# A nanobody against flagellar assembly factor FliW

A surface that mixes hydrophobic side chains with carboxylates sets a binder two tasks. It must cover the nonpolar groups closely, and it must offer polar partners to any charges that it takes out of water. FliW, a flagellar assembly factor from Clostridia, posed this problem to a nanobody of 113 residues. All structures and outcomes here were computed rather than measured, with the effect of each sequence change inferred from a predicted complex.

Target sequence: MKFNTRDFGTLELPEEEILIFKQPLFGFEQYRRFALIHNADIGDGMVWLQSVDEPSLCFVLLDPDGLPGSFSPKLPDRVTELLGEGEYFCWVLCTIPENVRKATVNLKSPVLVNPQNASAAQIMLEQDYPVRFPLSREEATPC

Starting nanobody: DVQLVESGGGLVQPGGSLRLSCAASESISDIIFMAWYRQGPGEQRELVAVITNRGRALYADSVKGRFTISRDNAKNMVYLLMSNLRPEDTAVYYCNRANRGPWGQGTQVTVSS

Residues are numbered sequentially along each chain, not by an antibody scheme. In the starting model, CDR1 lay against the target's L36, H38 and W91. CDR2 covered the target's F89 and reached its acids D63 and D65, while CDR3 approached its E16 and E17. Each trial made substitutions in the best nanobody so far, called the parent, and was compared with it.

## Trial 1. T52L, R56N, N99H and R100Y

In CDR2, T52 rested on the target's F89, as did R56, which also formed salt bridges with the target's D63 and D65. In CDR3, N99 hydrogen-bonded to the backbone of the target's Q116, and R100 grazed its E16.

With all four replaced, the modelled interface deteriorated sharply, and the parent was kept. The variant had no reliable placement on the target. Removing two positive charges opposite an acidic surface may have contributed, but no single substitution could be blamed.

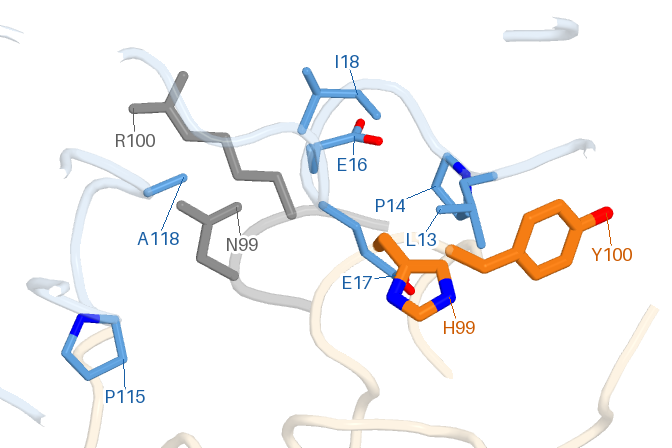
N99H and R100Y near the target's P14, E16, E17 and P115, with the variant laid onto the parent's pose; old side chains are gray, new ones orange and target residues blue. Only one of the repeated predictions is pictured each time, with dashes for its possible hydrogen bonds; the text follows the consensus of the predictions, so the two can differ.

## Trial 2. N53F

N53, in CDR2, lay against the target's H38 and made a hydrogen bond to it.

Phenylalanine was predicted to strengthen binding, and this variant became the parent. The ring gave up the hydrogen bond but stayed on H38 and extended to the target's G45 and V47. Covering this largely nonpolar patch was probably worth more than one polar contact.

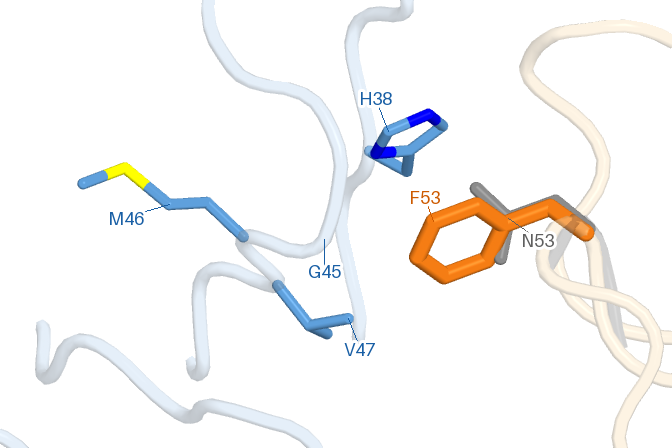
N53F with the target's H38, G45 and V47.

## Trial 3. R56L

This substitution put leucine in place of the CDR2 arginine that paired with the target's D63 and D65 and leaned on its F89.

The modelled interface deteriorated, so the arginine stayed. Leucine still met F89, and the binder's F33 picked up the target's P115, but both salt bridges were gone. Nonpolar contact apparently could not make up for the loss of a positive charge beside two carboxylates.

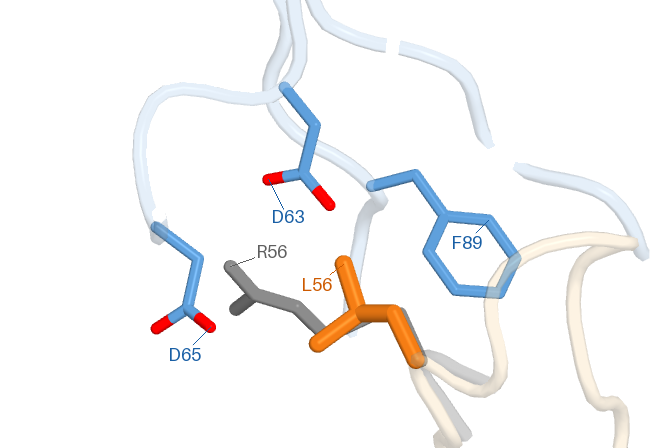
R56L with the target's D63, D65 and F89.

## Trial 4. R100P

In the parent, R100 of CDR3 lay against the target's E16.

Proline was predicted to weaken binding and was not retained. It made no lasting contact with the target, whose P115 lost the binder's L58 and gained its F33. Proline offers no hydrogen-bond donor to a glutamate and also restricts the backbone, either of which could explain the result.

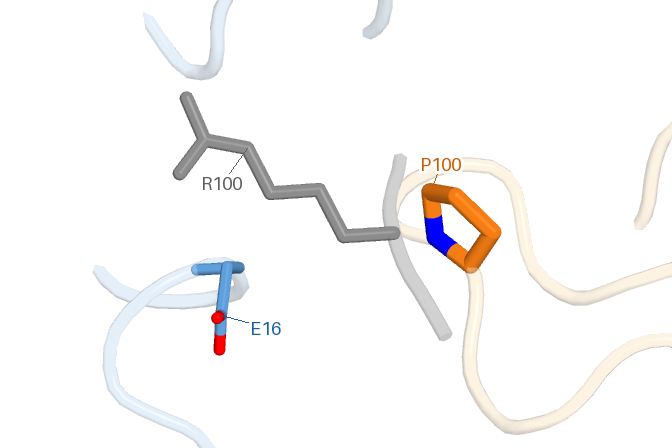
R100P with the target's E16.

## Trial 5. R56L, L58I, N99I and R100Y

R56 held the target's D63, D65 and F89, and its CDR2 neighbour L58 spread over the target's E87, Y88, F89 and P115. In CDR3, N99 only skimmed the target's E16 and residues 115 to 118, while R100 lay on E16.

The combination caused a large deterioration in the modelled interface and was discarded. I99 sat more closely on the target and Y100 reached its P14, but I58 lost Y88 and L56 made no salt bridges. The binder's R54 paired with D63 instead. R56L had been unfavorable alone and probably accounted for part of the loss.

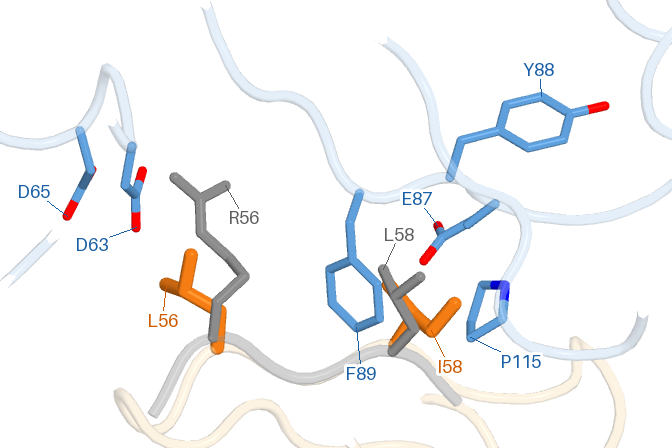
L58I and R56L with the target's D63, D65, E87, Y88, F89 and P115.

## Trial 6. L58T

Here L58 alone, in contact with the target's E87, Y88, F89 and P115, was exchanged for a smaller, more polar residue.

The modelled interface was essentially unchanged, and the parent stood. Threonine kept only E87 and F89. However, the binder's Y59 gained a backbone hydrogen bond to E87, and its R54 a salt bridge with the target's D63. These polar gains may have offset the lost packing.

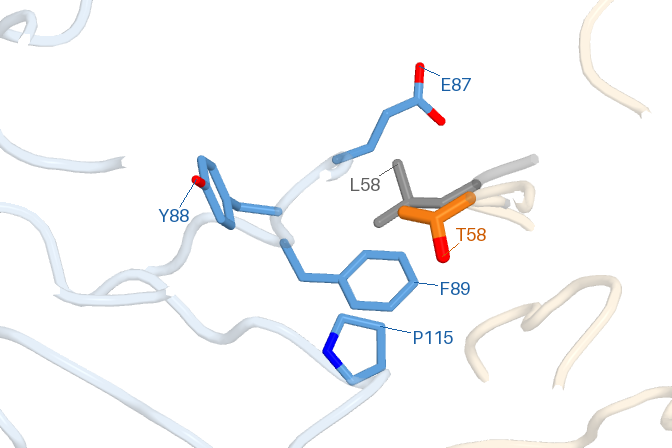
L58T with the target's E87, Y88, F89 and P115.

## Trial 7. R56K

Lysine was tried in place of R56, the partner of the target's D63, D65 and F89.

The modelled interface improved, and R56K was carried forward alongside N53F. Lysine preserved both salt bridges and the contact with F89, though it no longer pressed against D65. Taken with the leucine result, this suggested that the position needed a positive charge. The contacts did not explain why lysine was preferred, although its smaller head group may fit more easily.

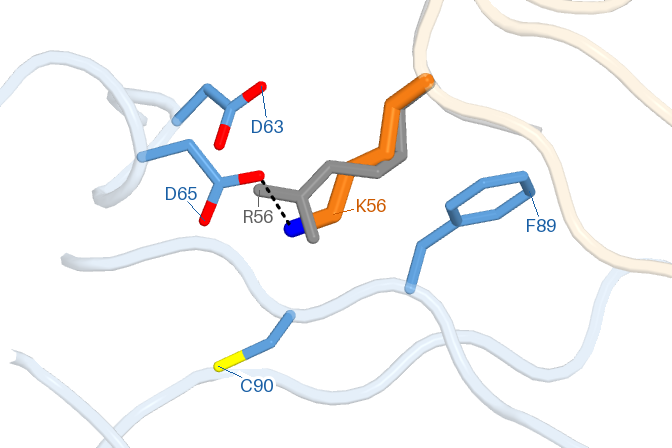
R56K with the target's D63, D65 and F89.

## Trial 8. A57F

A57, between K56 and L58 in CDR2, made only glancing contact with the target's F89.

Phenylalanine was predicted to weaken binding greatly, and alanine was kept. The ring came no more firmly into contact with F89 than the methyl group had. The contacts left the loss unexplained; the added bulk may have disturbed the shape of the loop.

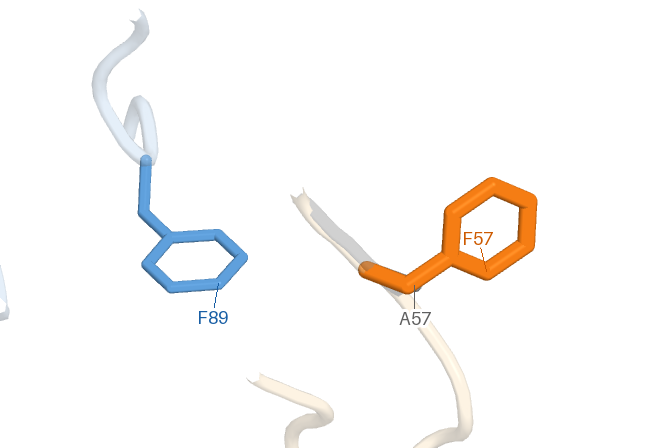
A57F with the target's F89.

## Trial 9. S29A, A98M, R100N and G101T

S29, in CDR1, brushed the target's H38. In CDR3, A98 and G101 had no persistent partners, while R100 lay against the target's E16 and formed a salt bridge with it.

A large improvement in the modelled interface followed, and all four substitutions entered the parent. A29 remained marginal, but M98 settled against the target's E17, P115 and A118. N100 lay on the target's P14 and E17 and hydrogen-bonded to the latter, T101 hydrogen-bonded to E16, and the binder's R97 now also pressed on E17. CDR3 had thus combined nonpolar packing with polar partners for both glutamates. This probably explained the gain, although the trial could not divide the credit.

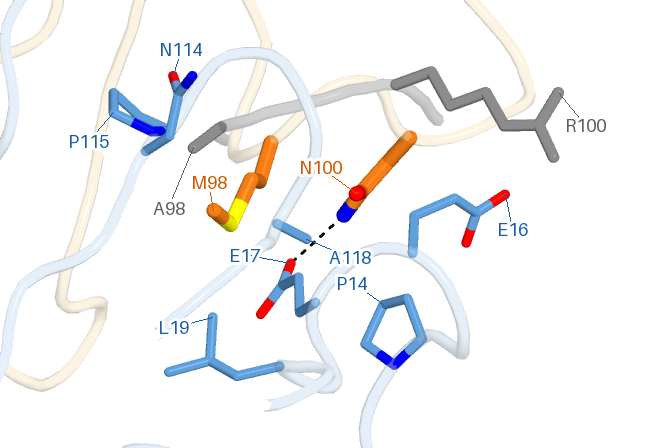
R100N and A98M with the target's P14, E16, E17, P115 and A118.

## Trial 10. A29S, F33Y, F53N and K56R

Three of these substitutions restored starting residues. A29 grazed the target's H38, F53 covered its H38 and V47, and K56 engaged its D63, D65 and F89. The fourth added a hydroxyl to F33 of CDR1, which sat on the target's L36, F89 and W91.

Together they were predicted to weaken binding substantially, and none was adopted. Y33 kept L36 and F89 and hydrogen-bonded to W91, but N53 hardly reached H38, and R56 bridged only to D63. The binder's M98 also lost its contact with the target's E17, and N100 its hydrogen bond there. Since two earlier gains had been undone, the effect of the tyrosine could not be judged.

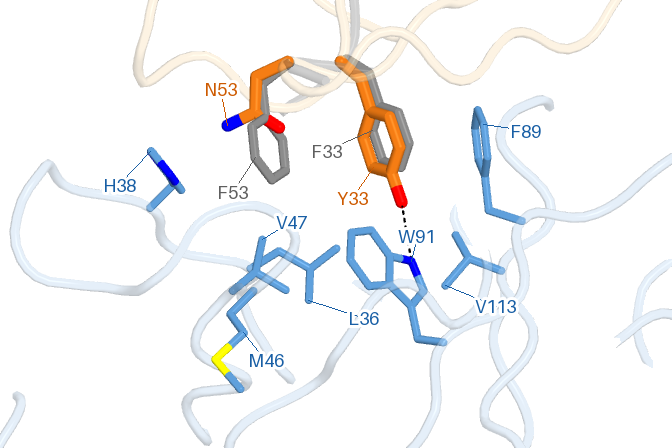
F33Y and F53N with the target's L36, H38, V47, F89 and W91.

## Trial 11. F53Y, L58K, R97H and N99Y

In CDR2, F53 lay on the target's H38 and V47, and L58 on its E87, Y88, F89 and P115. In CDR3, R97 formed a salt bridge with the target's E17, and N99 lightly touched its E16.

The modelled interface deteriorated markedly, leaving the parent in place. Y53 additionally reached the target's D44, K58 hydrogen-bonded to the Y88 backbone but left P115, and Y99 lay across E16 and E17. H97, shorter than arginine and mostly uncharged, scarcely met E17. The missing salt bridge was a plausible cause, but it was not tested separately.

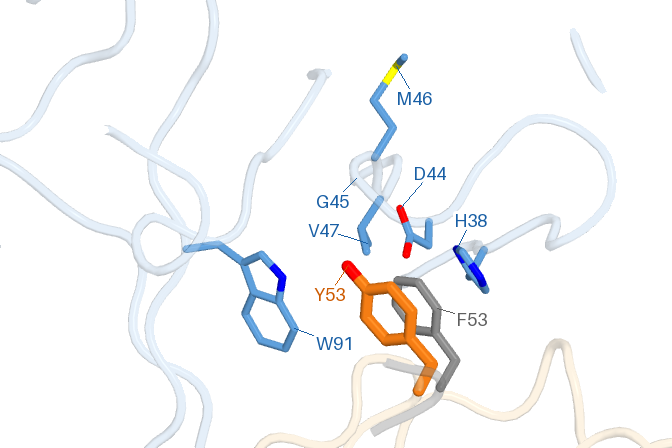
F53Y with the target's H38, D44 and V47.

## Trial 12. D30I

D30, in CDR1, rested on the target's H38 and N39 and made a hydrogen bond to the backbone of its A40.

Isoleucine was predicted to weaken binding severely and was rejected. It retained only a faint contact with H38, while the binder's I32 lost the target's V47 and CDR3 loosened around its E17. The aspartate probably anchored CDR1 through a hydrogen bond that a hydrocarbon side chain cannot make.

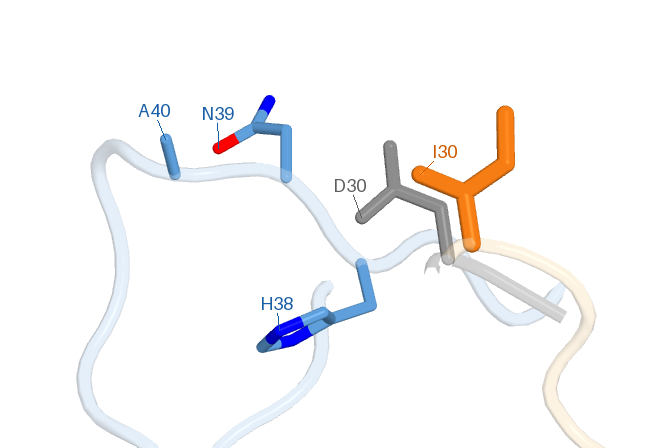
D30I with the target's H38, N39 and A40.

## Trial 13. F33M

The ring of F33 in CDR1 spanned the target's L36, F89 and W91.

With methionine there, the modelled interface deteriorated greatly, so phenylalanine remained. M33 reached only F89, and the binder's N100 lost its hold on the target's E17. Hydrophobicity alone was apparently insufficient: a broad, rigid ring could touch all three residues where a slender, flexible chain did not.

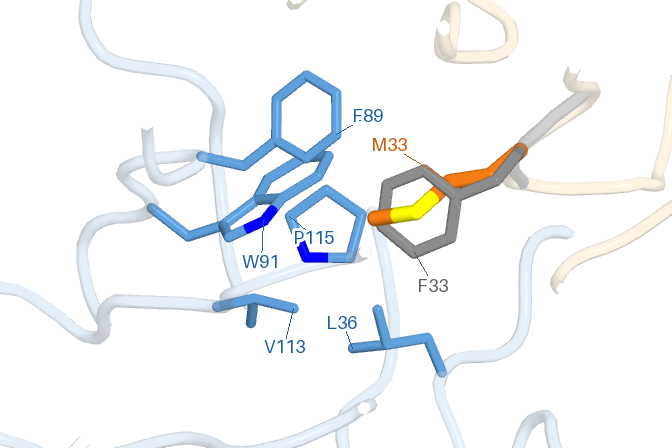
F33M with the target's L36, F89 and W91.

## Trial 14. N100R

This substitution returned arginine to CDR3 in place of N100, which lay on the target's P14 and E17 and hydrogen-bonded to E17.

The reversal was predicted to weaken binding by a wide margin, and asparagine was retained. R100 kept P14 and even formed a salt bridge with E17. Yet neither it nor the binder's R97 packed against that glutamate any longer, and CDR1 lost contacts with the target's H38 and V47. In this version of the loop, a compact amide probably allowed a closer fit than a long cation.

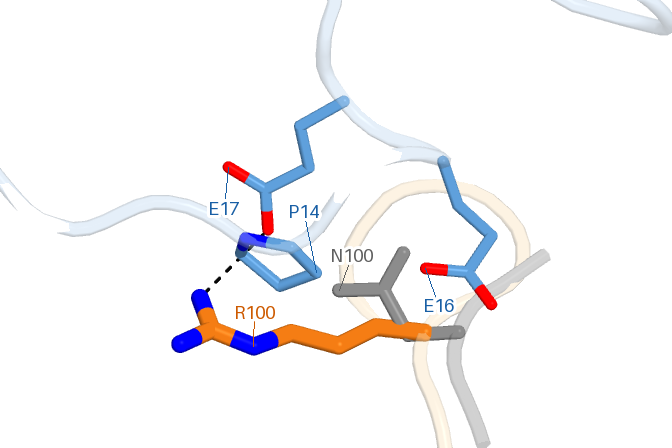
N100R with the target's P14, E16 and E17.

## Trial 15. T52M

T52, in CDR2, touched only the target's F89.

The modelled interface deteriorated with methionine, and the parent was unchanged. M52 kept F89 and added the target's W91, so the contacts alone did not account for the decline. The longer chain may have crowded an aromatic patch already occupied by the binder's F33.

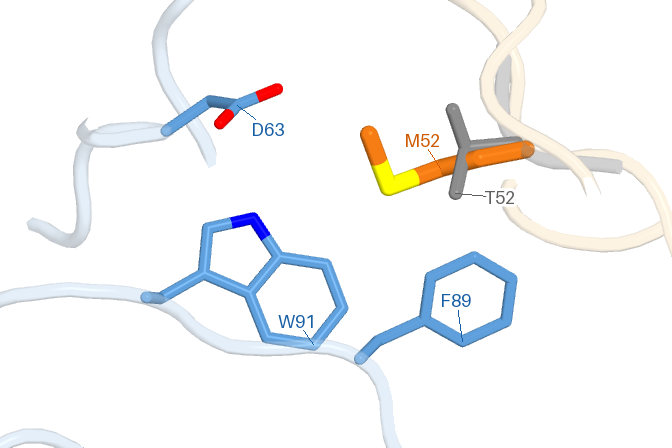
T52M with the target's D63, F89 and W91.

## Trial 16. F53N

F53, lying on the target's H38 and V47, was returned to asparagine with no other change.

This was predicted to weaken binding considerably, and phenylalanine stayed. N53 recovered its hydrogen bond to H38 but did not reach V47, and the binder's M98 and N100 lost the target's E17. The result agreed with trial 2 and suggested that the ring helped to steady the whole pose.

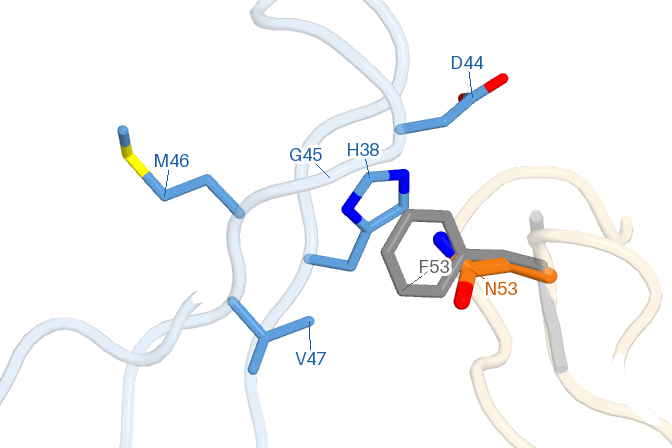
F53N with the target's H38, G45 and V47.

## What the site asks of a binder

The best design was the one from trial 9, carrying S29A, N53F, R56K, A98M, R100N and G101T. Its interface was modelled with confidence and was much improved over the start.

Final nanobody: DVQLVESGGGLVQPGGSLRLSCAASESIADIIFMAWYRQGPGEQRELVAVITFRGKALYADSVKGRFTISRDNAKNMVYLLMSNLRPEDTAVYYCNRMNNTPWGQGTQVTVSS

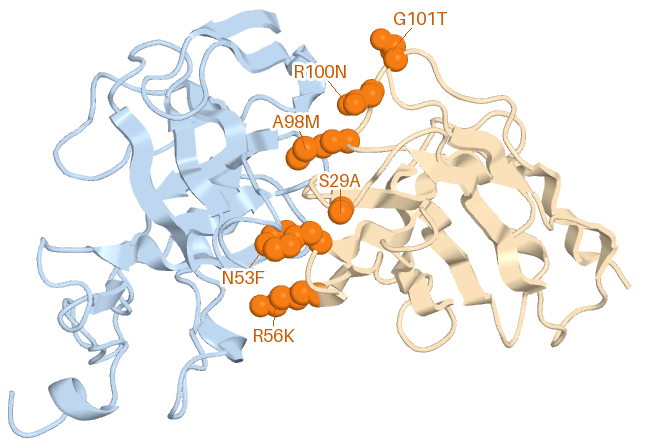
The final complex, with the target in pale blue, the binder in pale orange and the side chains that differ from the start as orange spheres.

The predictions favored aromatic rings on the target's nonpolar patches, with the binder's F33 on L36, F89 and W91 and its F53 on H38 and V47. They favored a positive charge at binder position 56, preferably lysine, opposite the target's D63 and D65. They also favored the binder's D30 as a polar anchor at the target's A40 backbone.

At the target's E16 and E17, the preferred CDR3 combined a salt bridge from R97, packing from M98 and hydrogen bonds from N100 and T101. Of these, only N100 was shown to matter on its own. Binder position 58 tolerated either leucine or threonine.

The predictions disfavored hydrocarbon side chains at binder positions 30 and 56, the loss of the ring at 33 or 53, and added bulk at 52 or 57. At position 100, proline fared worse than arginine, and in the final loop arginine fared much worse than asparagine, so even on this acidic surface the models rewarded a positive charge only where it also seemed to fit.